Engineer: The site on LptC, a periplasmic lipopolysaccharide export protein from Chlorobiaceae, mixes nonpolar side chains, charges and exposed backbone along several strands and loops. How does a nanobody cover the greasy parts while satisfying the polar ones?

The target sequence: MARVDLTTSGIRHGVVQAAHEAEYRTKNGSEYHLDGGVKLTLFDDNGRATTTITAESAVIHDNQDIEATGSVVVTSTEGTILSTEYVRRSAKDTMIRSDRAVTITMPEEIIRGKGFESDQALKRYRIFRGSGEALIQQ

The starting nanobody, numbered sequentially along the chain: EVQLVESGGGLVQAGGSLRLSCAASGSTFGLNPLRWYRQAPGKQRELVASITPNGSTYYVDSVKGRFTISRDNAENTLYLQMNSLKPEDTAVYYCWDNDVARLGKEYWGQGTQVTVSS

Predicted structure:
Amino acid sequence: MARVDLTTSGIRHGVVQAAHEAEYRTKNGSEYHLDGGVKLTLFDDNGRATTTITAESAVIHDNQDIEATGSVVVTSTEGTILSTEYVRRSAKDTMIRSDRAVTITMPEEIIRGKGFESDQALKRYRIFRGSGEALIQQ
Amino acid sequence: EVQLVESGGGLVQAGGSLRLSCAASGSTFGLNPLRWYRQAPGKQRELVASITPNGSTYYVDSVKGRFTISRDNAENTLYLQMNSLKPEDTAVYYCWDNDVARLGKEYWGQGTQVTVSS
Repeated sequence: MARVDLTTSGIRHGVVQAAHEAEYRTKNGSEYHLDGGVKLTLFDDNGRATTTITAESAVIHDNQDIEATGSVVVTSTEGTILSTEYVRRSAKDTMIRSDRAVTITMPEEIIRGKGFESDQALKRYRIFRGSGEALIQQ
Repeated sequence: EVQLVESGGGLVQAGGSLRLSCAASGSTFGLNPLRWYRQAPGKQRELVASITPNGSTYYVDSVKGRFTISRDNAENTLYLQMNSLKPEDTAVYYCWDNDVARLGKEYWGQGTQVTVSS
């Protein structure tokens, strides 16, 4: 079981666990390729865990962007669940995005679309229909 | 393939109790949000209660305080404890499983009849 801590200026904002990990050097540092089942835990600025992402595989880029692929499930502490085949989390804005089919399941609602963007805690999101149309949910 | 089989329905007097069970197979059950729905004669199917994989629950107002949803992930079984039953609770009750590993595909059981007599 491999573990990668994601830190910026000494502050941990994520932990990635996987069965297998490979490190590849790049011109700007290292890129990590993870497979065999991946679990990512994300933290807010107060160190509180907000989000769990599971997937079959992931790539952590040298800018700390994360791509997760294969049966991707994003779970908030509030119980909102997002299911898709692919997600990218941007280190710059901490947003998660995909152009793939998505399902968001909440206690009394289920919403489907093609493409989305959201904060990592799934508190504010936009769901697209593949034509640029957007649905916004709080 | 996912199969959901409800049981525990029946005829009960007003004020009585029933416990419904939904046995799941072929599902990533422990990872999935689960729900109970019901459909009274001549009415649309309506949500009754939901439960998240981590155990957070939601109830519609008409059943709050009387019904309790629970899950046993080791046995792949969803439950609905129904207390203080009223004639308006008479319906076919359906189990619902949202397979998050399959892009949130929804699966339904065949239903179990609950009849509450006055």

Analyst: We can compare mutants, each against the best design so far. All structures and outcomes here are computed predictions, untested by experiment.

Engineer: What do P53G and L103Y do together?

Analyst: Binder Pro53 in CDR2 rests on target Ile81. Leu103 in CDR3 lies against target Thr84 and Glu85, and its backbone hydrogen-bonds to target Thr103 and Arg112. The mutant is a much poorer predicted binder, with no reliable pose. Lost ring contact or added aromatic bulk could be responsible.

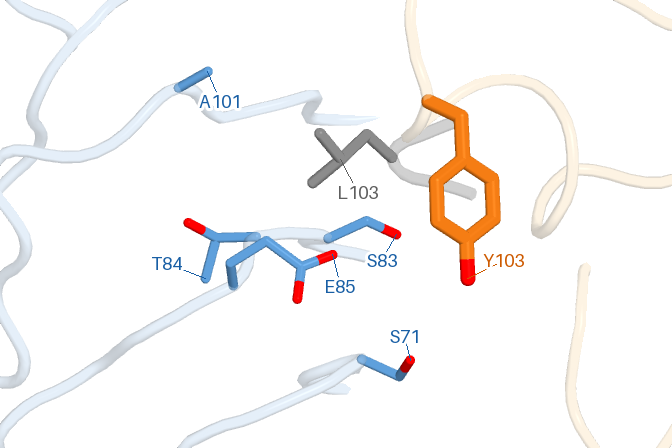
L103Y near target Ser83, Thr84 and Glu85, with the old side chain gray, the new one orange and target residues blue. Dashes in these pictures mark polar contacts in a single prediction; the text follows the consensus of the predictions, so the two can differ.

Engineer: And P33S?

Analyst: Binder Pro33 in CDR1 contacts target Ile81 and Thr105. Serine is predicted to impair binding severely, leaving the pose uncertain. A small polar residue probably covers this patch poorly.

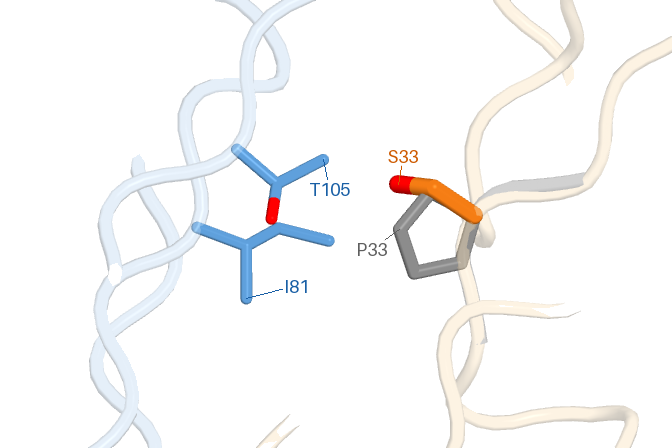
P33S, overlaid on the earlier pose, with target Ile81 and Thr105.

Engineer: How about S50N with L103R?

Analyst: Binder Ser50 in CDR2 touches target Pro107 and hydrogen-bonds to its backbone, while Leu103 sits on target Thr84 and Glu85. This is a far poorer predicted binder, without a dependable pose. Asparagine may misplace the hydrogen bond, or arginine may fit badly.

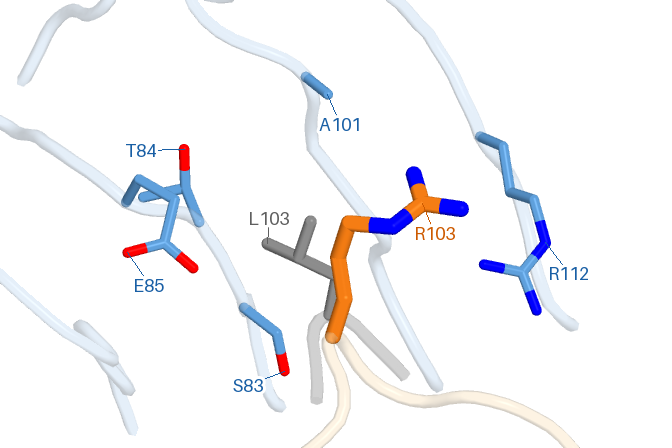
L103R, overlaid on the earlier pose, with target Thr84, Glu85 and Arg112.

Engineer: What about N54D and N98S?

Analyst: Binder Asn54 in CDR2 has no steady contact, whereas Asn98 in CDR3 touches and hydrogen-bonds to target Thr105. The pair is predicted to impair binding greatly, and no clear pose emerges. Serine may be too short, though the added charge could also matter.

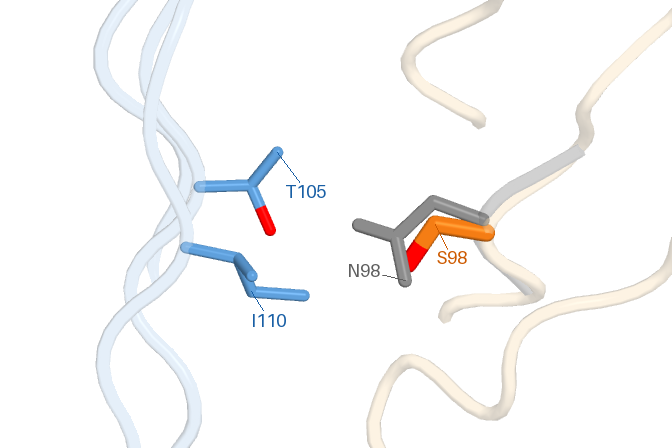
N98S with target Thr105 and Ile110.

Engineer: Suppose we combine V100F and L103Y?

Analyst: Binder Val100 in CDR3 meets target Val73 and forms a backbone hydrogen bond with target Ser83; Leu103 covers target Thr84 and Glu85. The result is a much poorer predicted binder with no settled placement. Either ring might push the loop away from its backbone partners.

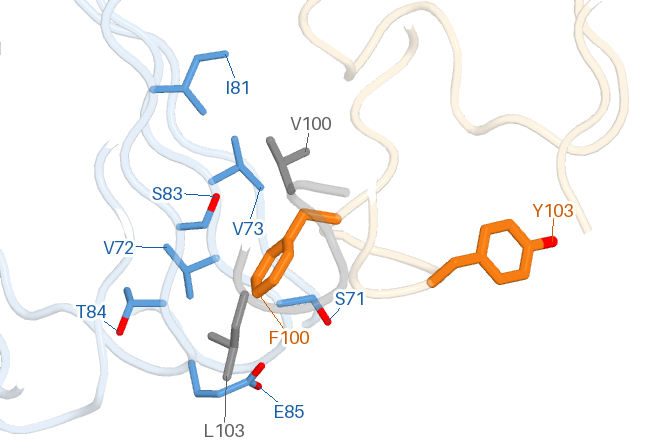
V100F and L103Y with target Val73, Ser83, Thr84 and Glu85.

Engineer: What happens with R35M and G104L?

Analyst: Binder Arg35 in CDR1 hydrogen-bonds to the backbone of target Met106 and Glu109 and leans on Glu108. The backbone of Gly104 in CDR3 bonds to target Arg112. These edits are predicted to impair binding sharply, with no trustworthy pose. Methionine lacks arginine's hydrogen-bond donors, and leucine may strain the loop.

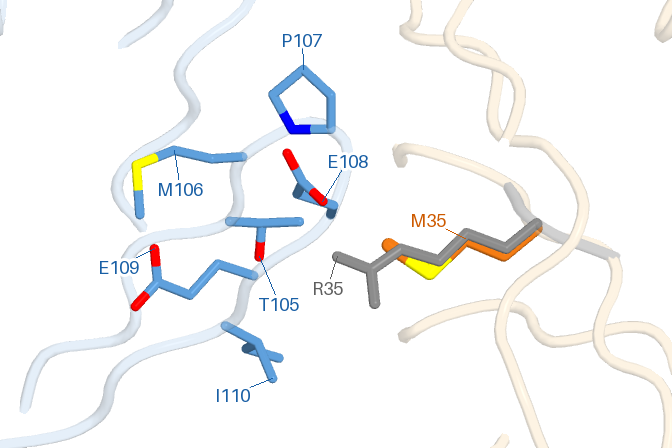
R35M, overlaid on the earlier pose, with target Met106, Glu108 and Glu109.

Engineer: And P53F alone?

Analyst: It replaces the binder proline lying on target Ile81. The mutant is a far poorer predicted binder, and its position is unresolved. Proline's compact shape and backbone restraint likely matter more than extra nonpolar area.

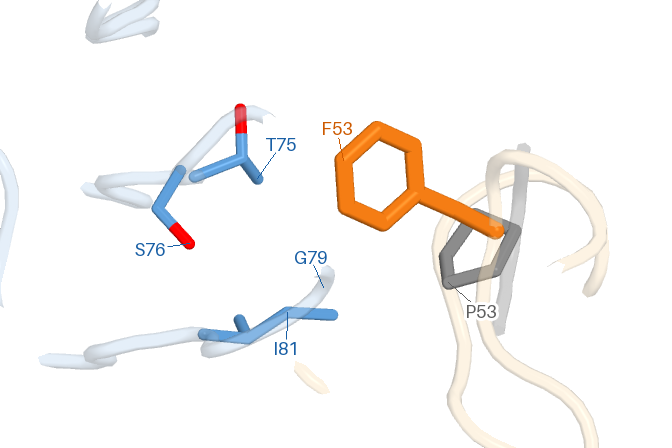
P53F with target Gly79 and Ile81.

Engineer: What does S50L do?

Analyst: It removes the binder hydroxyl beside target Pro107. Leucine is predicted to impair binding heavily, and no convincing pose remains. The spot seems to need a small hydrogen-bonding side chain.

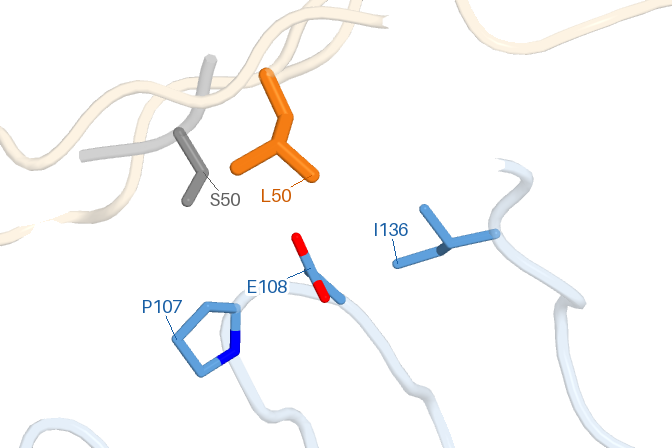
S50L with target Pro107 and Glu108.

Engineer: How do R35Q and G104A fare?

Analyst: Binder Arg35 reaches the backbone of target Met106 and Glu109, and Gly104 bonds to target Arg112. This mutant is a much poorer predicted binder, lacking a reliable pose. Glutamine may not match arginine's reach and charge, or even a methyl may disturb the glycine position.

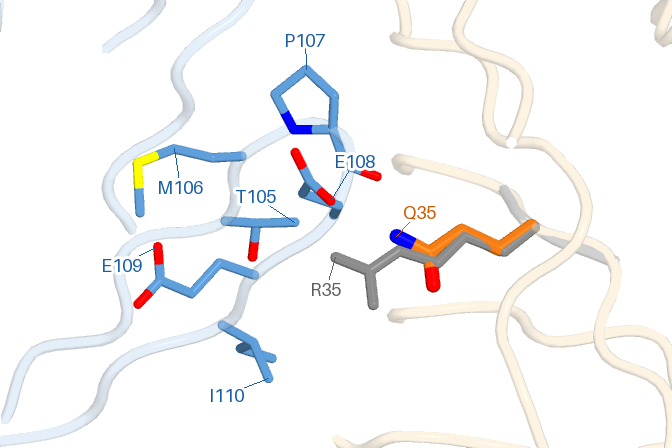
R35Q, overlaid on the earlier pose, with target Met106, Glu108 and Glu109.

Engineer: What about P33E with N98F?

Analyst: Both binder residues touch target Thr105, and Pro33 also meets target Ile81. Together the edits are predicted to impair binding severely, and the pose becomes uncertain. Burying a carboxylate or accommodating a rigid ring could each be costly.

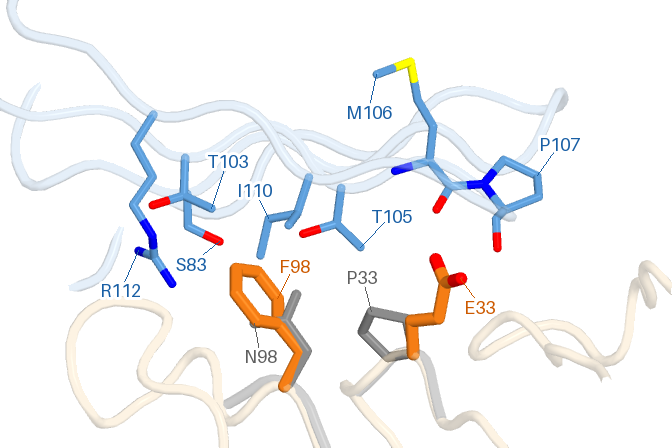
P33E and N98F, overlaid on the earlier pose, with target Thr105, Met106 and Ile110.

Engineer: And V100A?

Analyst: Binder Val100 lies against target Val73, its backbone bonded to target Ser83. The mutant is a better predicted binder and becomes the best design so far. Alanine keeps both contacts, and binder Ala101 gains a backbone hydrogen bond to target Ser71, although Arg35 loses its packing on target Glu108. The smaller side chain probably lets CDR3 settle closer.

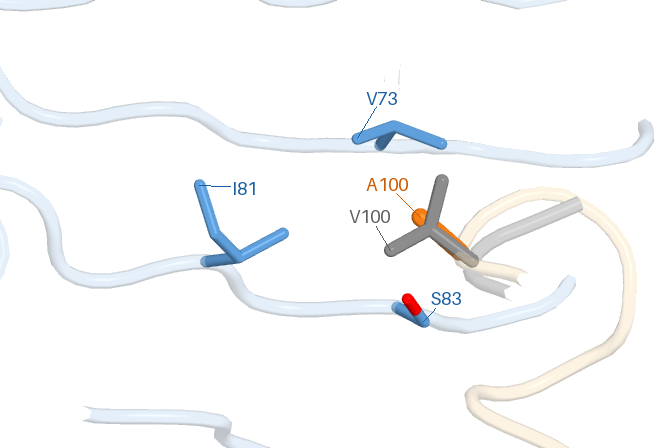
V100A with target Val73, Ile81 and Ser83.

Engineer: On that background, what do P33M and N98I do?

Analyst: Binder Pro33 covers target Ile81 and Thr105, and Asn98 hydrogen-bonds to that threonine. The pair is predicted to improve binding, so both edits are carried forward. Met33 keeps proline's contacts and extends to target Met106 and Pro107. Ile98 gives up the hydrogen bond but packs against target Thr105 and Ile110, while binder Glu106 no longer touches Ile110. Broader nonpolar coverage plausibly explains the gain, though neither edit can be credited separately.

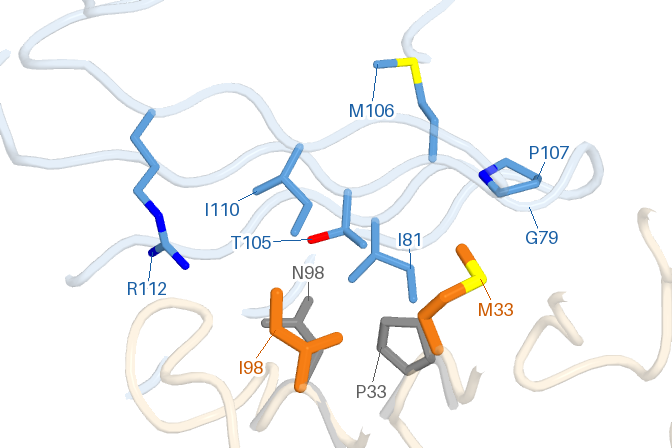
P33M and N98I with target Ile81, Thr105, Met106, Pro107 and Ile110.

Engineer: What about R35V and G104Y?

Analyst: Binder Arg35 now bonds to the backbone of target Met106 and Pro107, and Gly104 still bonds to target Arg112. This is a far poorer predicted binder, with no dependable pose. Valine cannot supply arginine's bonds, and tyrosine may crowd the loop. These positions only ever change together, so the cause stays ambiguous.

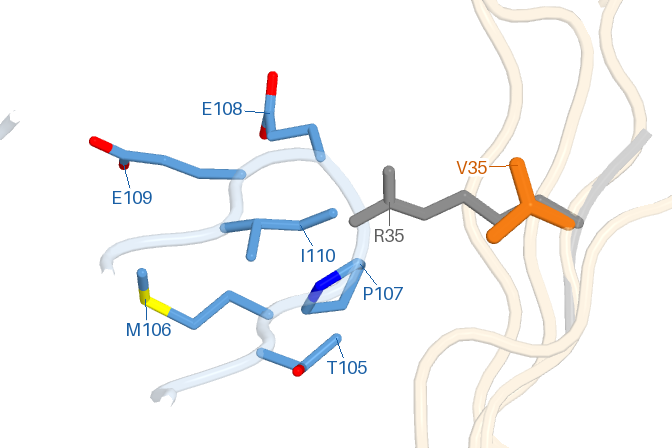
R35V, overlaid on the earlier pose, with target Met106 and Pro107.

Engineer: And S50N with L103K?

Analyst: Binder Ser50 bonds to target Pro107, and Leu103 lies on target Thr84 and Glu85. The combination is predicted to impair binding greatly. Asn50 still touches Pro107 but loses the hydrogen bond. Lys103 forms a salt bridge with Glu85 and keeps its backbone bond to target Thr103, yet loses the Thr84 contact and the Arg112 bond. The new charge pair apparently cannot repay those losses.

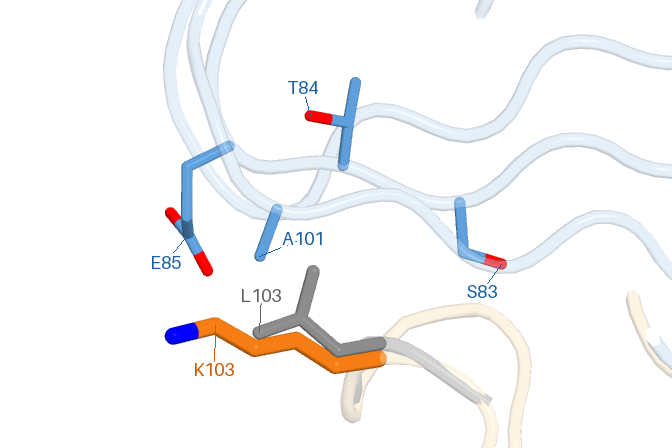
L103K with target Ser83, Thr84 and Glu85.

Engineer: What does N32H do?

Analyst: Binder Asn32 in CDR1 only grazes target Ile81. Histidine gives a poorer predicted binder and makes no steady contact. So small a contact change does not explain the result.

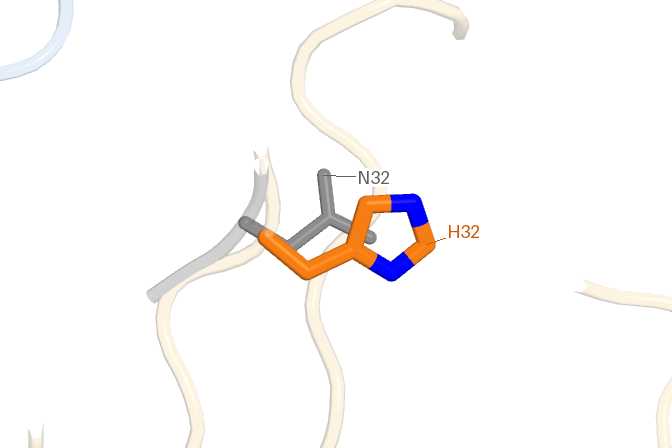
N32H, with no target residue close enough to be drawn.

Engineer: And A101L?

Analyst: Binder Ala101 in CDR3 hydrogen-bonds through its backbone to target Ser71. Leucine is predicted to impair binding. That bond disappears and Leu101 merely brushes target Ser71 and Val73, although binder Arg35 gains contact with target Ile110. The bulk likely displaces the backbone for little packing in return.

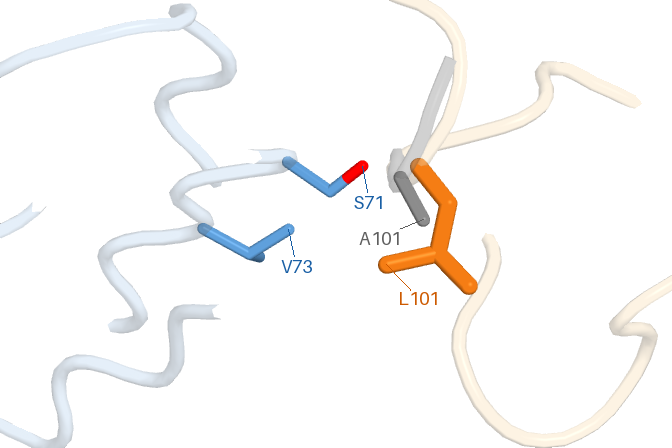
A101L with target Ser71 and Val73.

Engineer: Which design comes out best?

Analyst: The one carrying P33M, N98I and V100A. It is a better predicted binder than the start, with a moderately confident interface.

Its sequence: EVQLVESGGGLVQAGGSLRLSCAASGSTFGLNMLRWYRQAPGKQRELVASITPNGSTYYVDSVKGRFTISRDNAENTLYLQMNSLKPEDTAVYYCWDIDAARLGKEYWGQGTQVTVSS

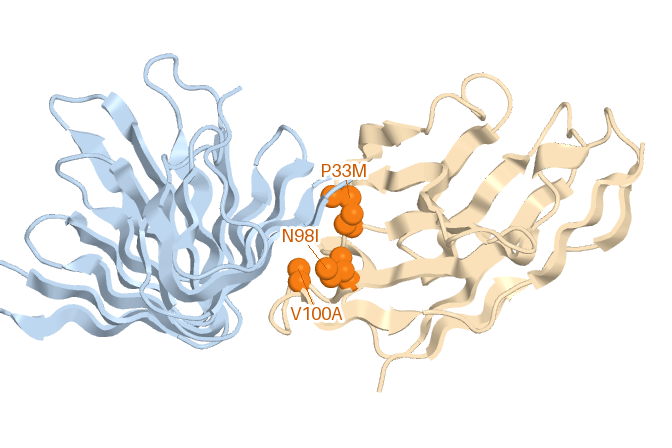
The final complex, with the target pale blue, the binder pale orange and side chains that differ from the start as orange spheres.

Engineer: So what does this target want from a binder?

Analyst: The predictions favor nonpolar cover over target Ile81, Thr105, Pro107 and Ile110, supplied by binder Met33, Pro53, Trp96 and Ile98. They favor small residues at binder positions 100 and 101, whose backbone bonds to target Ser83 and Ser71. Binder Arg35 and Ser50 satisfy the target backbone at Met106 and Pro107, while Leu103 and Gly104 bond to target Arg112, though only Ser50 among these four is changed alone. Binder Leu47 and Tyr58 against target Glu108, and the salt bridge from binder Glu106 to target Arg112, also contribute contacts but are never varied.

On the binder, the predictions argue against serine at 33, leucine at 50 or 101, phenylalanine at 53 and histidine at 32. More tentatively, they discourage aromatic rings at the CDR3 positions tried, and trading backbone hydrogen bonds for a salt bridge.